Student: The target is a DUF732 domain-containing protein: MKLIARTAAAAVLLSLPMTLAACGGGGSKPSKADAATGYAKIMQSKGISSSVANKVATCTLDKTYDKLSAKTLNAMKSGSSSSKGDAKDETTLKNATTTCATAAVKGS

The starting antibody Fv is: VH: EVQLVESGGGLVQPGGSLRLSCAASGYTISNYPTHWVRQAPGKGLEWVGYNLPLILNENYNEKFKGRFTISSDKSKNTAYLQMNSLRAEDTAVYYCSRTTEYWAFDYWGQGTLVTVSS VL: DIQMTQSPSSLSASVGDRVTITCRASQAIDDELAWYQQKPGKAPKLLIYSASTLQTGVPSRFSGSGSGTDFTLTISSLQPEDFATYYCQEGYSSPFTFGQGTKVEIK

This is the structural model for those sequences.
């Protein structure tokens, strides 16, 4: 009951759109580094500083790379919020992004 | 219930300064981008900038950078817009609002009028 | 910077009419577009986000469509309370920008 409401903070940082219609696969998995670089670009497009965006993106991919679908990882790699990830990955990504955003503030 | 209430508007002379407040209730202000958006009389909406305390981030429309600063006080659940070197063209209703993960403005205050006139 | 251009700037319509307002982005913004209604003396009110998702509490006569650069707000049967100015807004990249507005007048 209180879990989702208390972790809603990550929702603001999640700029990657998600879709339920994930048929047709996502191709091969990109590297962790390429996905992290692209995810940081998405955050920067919303006005988040490059220092914070890079820290959050690197941390997020370190925690989630093995859990996320190729579709979501390629959407991250694209560096554009116009690419869509797999809706099945939304909770995993939101939770990791929240954890990593908290860590980035402490490291500042 | 989410609510935003602006205050601090009024009449100020050109070159003057004014600080606007945006008191939030029903949510924790530091977890969402708090934006300021202004509207000159009879005109459209113009984005000023935002502050996101969760990650110590702020971002401004370049038009206002250097004159306007957005900050917050977590203990009061309140955001601020500090406006310096005010000009007649800064006369507008100033709204505070927040965005969601979809970067849409889901809640707005009722606005506070700033008039810059001799 | 992304420029948002609305059309028309104003229109007059009768109660019951279908009203269509368009918004064009100067570059592709996928579905990261929102629509707002603003009545005189009031703050804007969110109607539609993500191009086509209806905000909670907004009447179903409002709908949005489009992606990329071309977007449409439709009011299927205009009501007296729909007299207002309507704005589109892109959430794709900073600086976030609004269209210039469309004033809807009830005949």

Tutor: All structures and effects discussed here come from a computational model and remain unverified by measurement.

Student: Numbering each chain sequentially, the first mutant has N to F at position 31 and E to D at position 101 in VH, plus Y to S at position 92 in VL. What happens?

Tutor: It is predicted to be tolerated, with no real gain, so the starting design remains the baseline. VH D101 keeps the salt bridge to target K94 and adds a backbone hydrogen bond with A11, but lies near the like-charged E90. VH F31 gives up packing on target A9. VL S92 loses the hydrogen bond to target S80, while its backbone bonds to S45 as well as K46. Gains and losses may cancel.

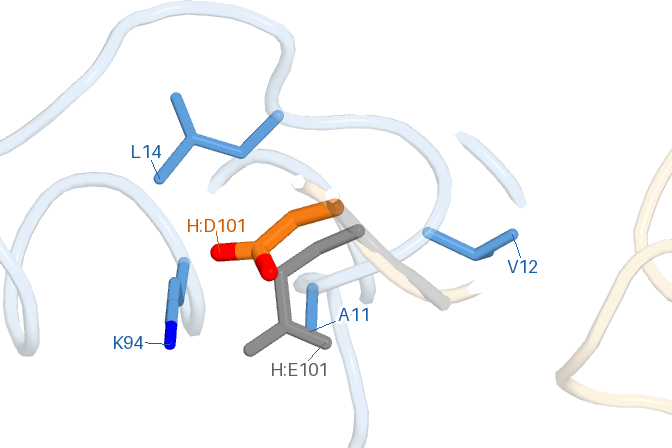
E to D at VH position 101 near target A11, V12 and K94, with the old side chain gray, the new one orange and target residues blue. Each close-up shows one of several predicted models, with close polar atoms joined by dashes; only those that persist from model to model count as bonds in the text.

Student: What about Y to F at position 50 in VH, with D to T at position 30 and E to Y at position 32 in VL?

Tutor: The prediction is severely damaging, and no reliable binding arrangement emerges. In the baseline, VH Y50 hydrogen-bonds to the backbone of target K46, VL E32 pairs with that lysine's charge, and VL D30 rests against target S82. Removing the hydroxyl and the E32 charge plausibly undoes two holds on one lysine.

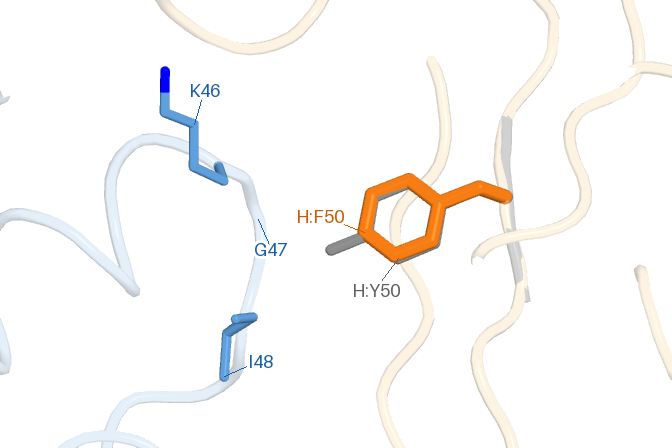
Y to F at VH position 50, overlaid on the baseline pose beside target K46, G47 and I48.

Student: And L to N at position 56 in VH, alone?

Tutor: That is predicted to be neutral. The leucine lies against target V105, whereas asparagine only grazes it, suggesting that this hydrophobic contact contributes little.

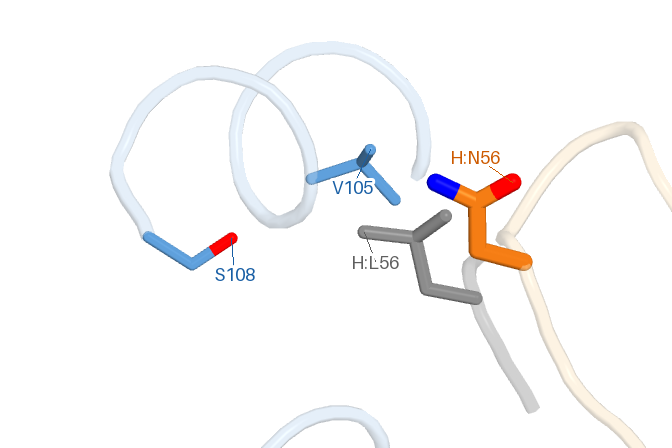
L to N at VH position 56, with target V105 and S108.

Student: Suppose VH takes Y to E at position 32 and Y to R at position 50.

Tutor: The pair is predicted to be damaging, and the model cannot place it confidently. VH Y32 only brushes target A8 and V12, but VH Y50 bonds to the K46 backbone. Arginine would bring positive charge near that lysine, though either mutation could be responsible.

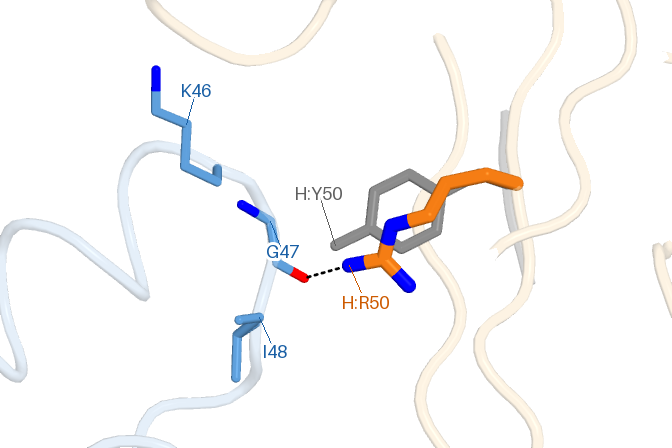
Y to R at VH position 50, with target K46, G47 and I48.

Student: How does L to T at position 56 in VH fare?

Tutor: It is predicted to be tolerated, leaving the baseline unchanged. Like asparagine, threonine hardly reaches target V105, so leucine's bulk seems dispensable here.

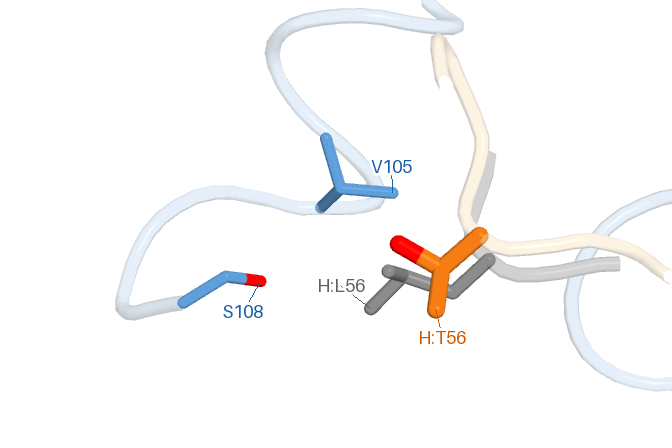
L to T at VH position 56, with target V105 and S108.

Student: Next is T to V at position 100 in VH, with D to S at position 30 and S to K at position 93 in VL.

Tutor: This mutant is predicted to be advantageous and becomes the baseline. VH V100 lightly touches target V12, where threonine had no consistent contact. VL S30 and VL K93 sit against target S82 and S45, just as their predecessors did. Such small contact changes do not explain the gain, and no single mutation can take credit.

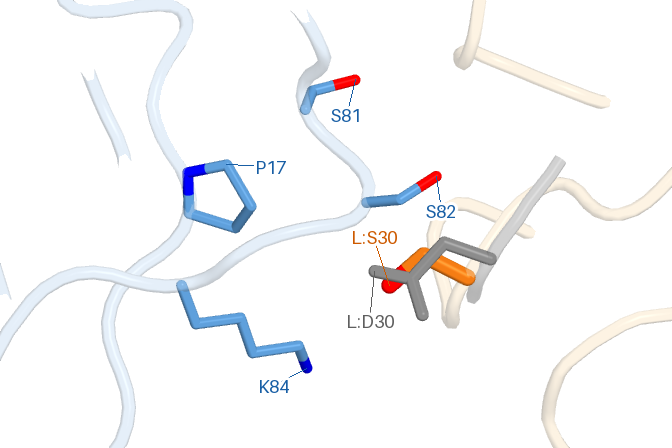
D to S at VL position 30, with target P17, S81, S82 and K84.

Student: From there, what about N to T at position 57 in VH, plus E to W at position 32 and Y to D at position 92 in VL?

Tutor: Severely damaging, by the prediction. The antibody shifts on the target. VH N57 had hydrogen-bonded to the backbone of target G47 and S49 and packed on I48; threonine merely skims L13, K94 and T98. VL W32 cannot replace the salt bridge to target K46, and VL D92 trades bonds with target K46, S80 and S82 for one with N95. Losing so many polar anchors probably explains the shift.

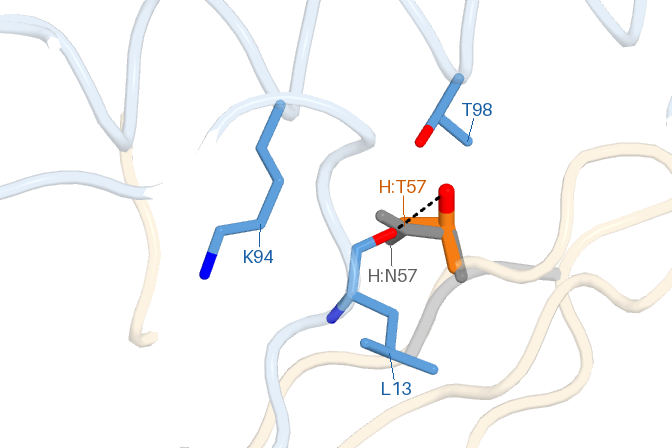
N to T at VH position 57, with the old binder overlaid on the new pose near target L13, K94 and T98.

Student: What does L to H at position 54 in VH do?

Tutor: It is predicted to be advantageous, so we carry it forward. Leucine packed on target A10, while histidine lightly touches A9, T102 and V105. Nearby, VH Y32 gains packing on target A8 as VH N31 loses it on A9. A partly polar ring may suit the neighborhood of a threonine, but these contacts leave the reason uncertain.

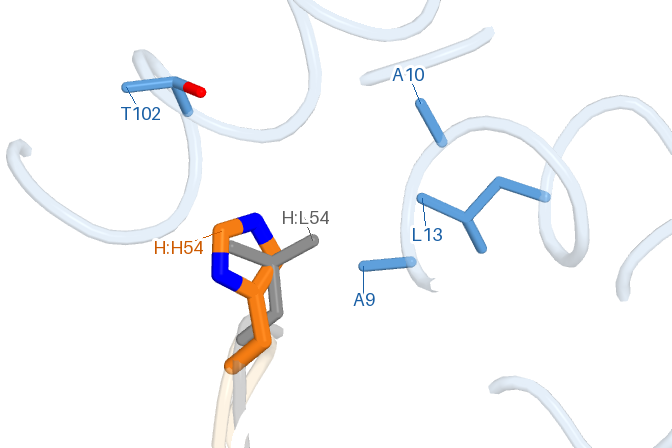
L to H at VH position 54, with target A9, A10, L13 and T102.

Student: And N to K at position 57 in VH with F to L at position 96 in VL?

Tutor: Together they are predicted to be highly damaging, with no dependable placement. Lysine lacks the short amide that VH N57 offers the backbone of target G47 and S49, and leucine removes the VL F96 ring lying against target K46. Either loss could matter.

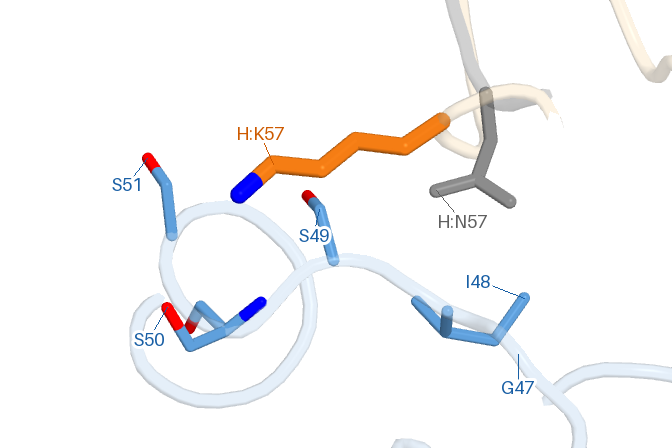
N to K at VH position 57, overlaid on the baseline pose beside target G47, I48 and S49.

Student: Now take H to I at position 54 and V to I at position 100, both in VH.

Tutor: The model predicts a damaging effect. VH I100 brushes target V12 as valine did, while VH I54 skims target A101 and V105 and no longer reaches A9 or T102. That fits a preference for histidine at 54, without isolating it.

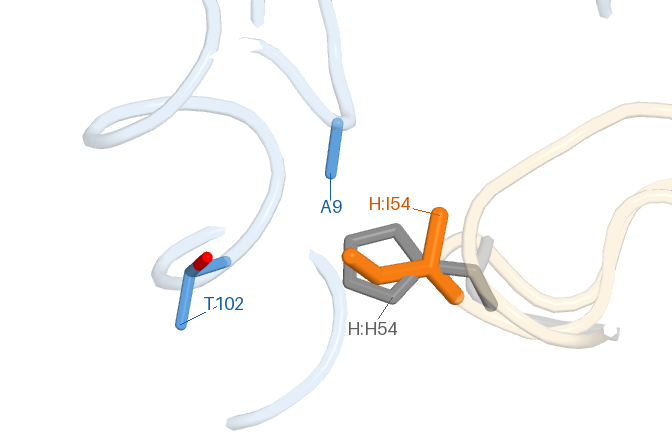
H to I at VH position 54, with target A9 and T102.

Student: What comes of S to T at position 94 in VL?

Tutor: No real change is predicted, and the baseline stays. The backbone hydrogen bond with target S45 survives, as it needs no particular side chain. Threonine picks up packing on target K46 while VL F96 loses it, and VH Y50 settles against target G47, apparently an even exchange.

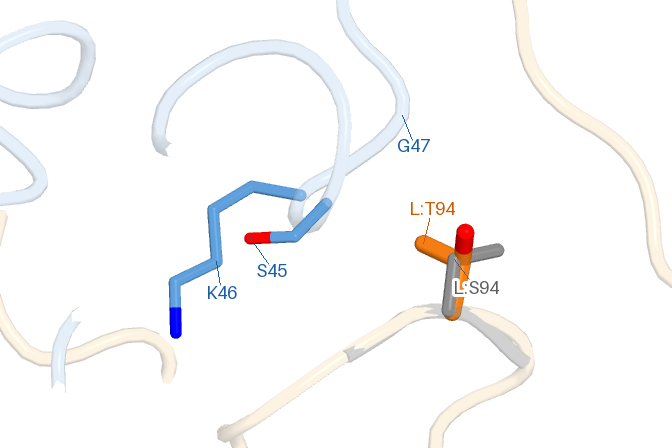
S to T at VL position 94, with target S45, K46 and G47.

Student: And N to S at position 59 in VH?

Tutor: It is predicted to be tolerated, without benefit. Both small polar residues rest on target G47, so the amide seems unnecessary. VH Y32 loses its packing on target A8 at no evident cost.

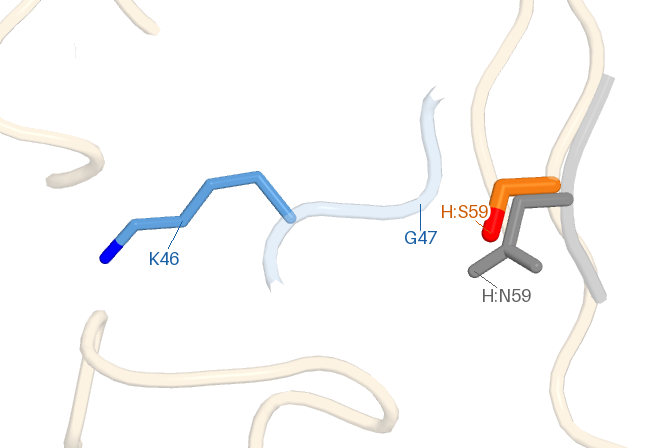
N to S at VH position 59, with target K46 and G47.

Student: Consider Y to H at position 50 and E to P at position 101 in VH, with Y to V at position 92 in VL.

Tutor: Heavy damage is predicted, and no convincing complex forms. The mutations threaten VH Y50's bonds to the target K46 and G47 backbone, VH E101's salt bridge to target K94, and VL Y92's bonds to target S80 and S82. Histidine has less reach than tyrosine, and proline and valine have nonpolar side chains, but the blame cannot be divided.

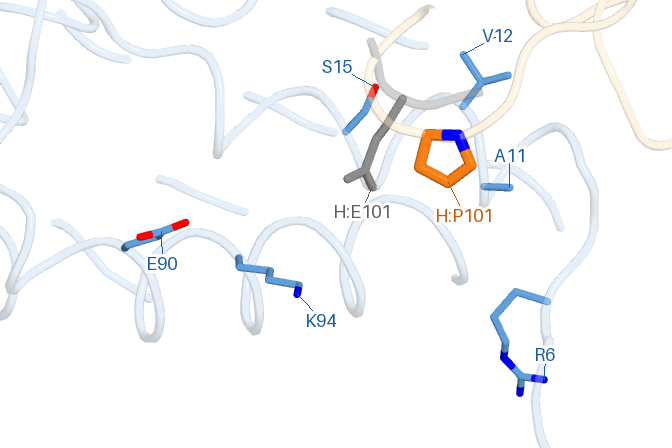
E to P at VH position 101, with target A11, V12, E90 and K94.

Student: What about L to F at position 52 and L to N at position 56 in VH?

Tutor: This pair is predicted to be advantageous, giving a new baseline. VH L52 had no lasting contact, but the larger phenylalanine reaches target V12 and L13, hydrophobic residues on a helix. VH N56 loses only a faint touch on target S108. Since that mutation was neutral alone on an earlier baseline, the ring is the likelier source of the gain.

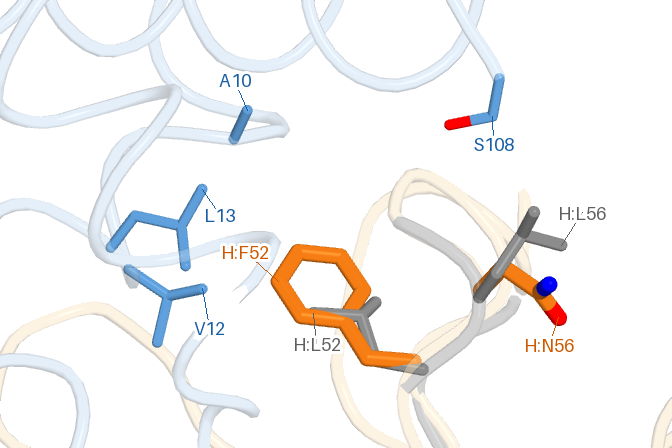
L to F at VH position 52 and L to N at VH position 56, with target V12, L13 and S108.

Student: How about V to M at position 100 in VH?

Tutor: The predicted effect is neutral, so valine stays. Methionine, though longer, still only grazes target V12.

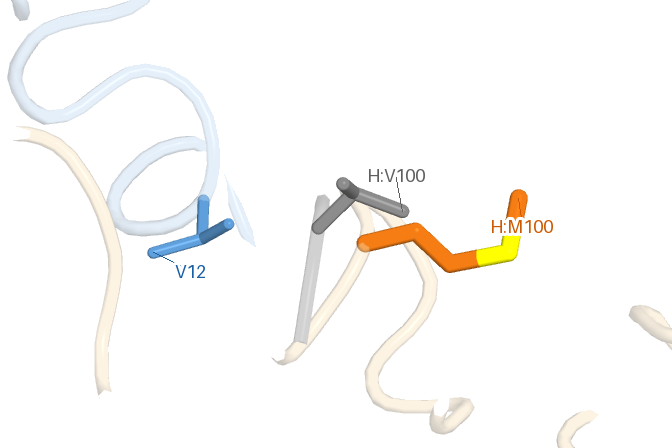
V to M at VH position 100, with target V12.

Student: And Y to P at position 50 in VH?

Tutor: On its own, it is predicted to be severely damaging. Proline cannot supply tyrosine's hydrogen bonds to the target K46 and G47 backbone, and the antibody moves. VH F52 and VH W103 leave target V12, and VH N57 stops packing on target I48. New contacts elsewhere do not compensate. Proline may also distort the local antibody backbone.

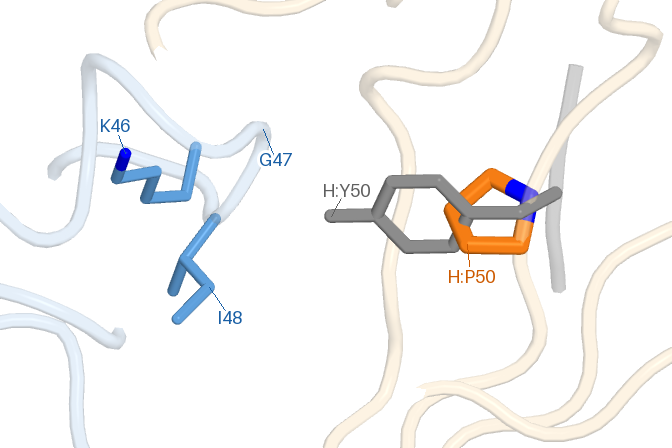
Y to P at VH position 50, with target K46, G47 and I48.

Student: Which design comes out best overall?

Tutor: The current baseline, carrying VH F52, H54, N56 and V100 with VL S30 and K93. It is predicted to be far better than the start, with moderate confidence in its interface: VH: EVQLVESGGGLVQPGGSLRLSCAASGYTISNYPTHWVRQAPGKGLEWVGYNFPHINNENYNEKFKGRFTISSDKSKNTAYLQMNSLRAEDTAVYYCSRTVEYWAFDYWGQGTLVTVSS VL: DIQMTQSPSSLSASVGDRVTITCRASQAISDELAWYQQKPGKAPKLLIYSASTLQTGVPSRFSGSGSGTDFTLTISSLQPEDFATYYCQEGYKSPFTFGQGTKVEIK

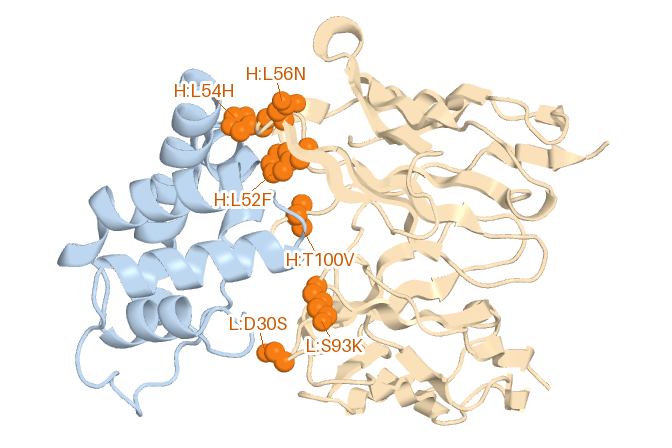
The final complex, with the target pale blue, the binder pale orange and side chains that differ from the start as orange spheres.

Student: So what does this target want from a binder?

Tutor: The predictions favor a close hold on target K46 and the following loop. That lysine meets an acid at VL E32, aromatic rings at VH W103 and VL F96, and backbone hydrogen bonds from VL G91 and Y92. The hydroxyl of VH Y50 and the amide of VH N57 suit the exposed target backbone at K46, G47 and S49.

They also favor hydrophobic cover from VH P33, F52 and I55 over target V12 and L13, and histidine at VH 54, which hydrogen-bonds to target T102 in the final model. Acids at VH 101 and VL 31 pair with target K94 and K84. VH 56, 59 and 100 and VL 94 accept some variation.

They argue against replacing VH Y50, VH N57 or VL E32. Every mutant that does so is predicted to be damaging, although only proline at VH 50 shows this in isolation.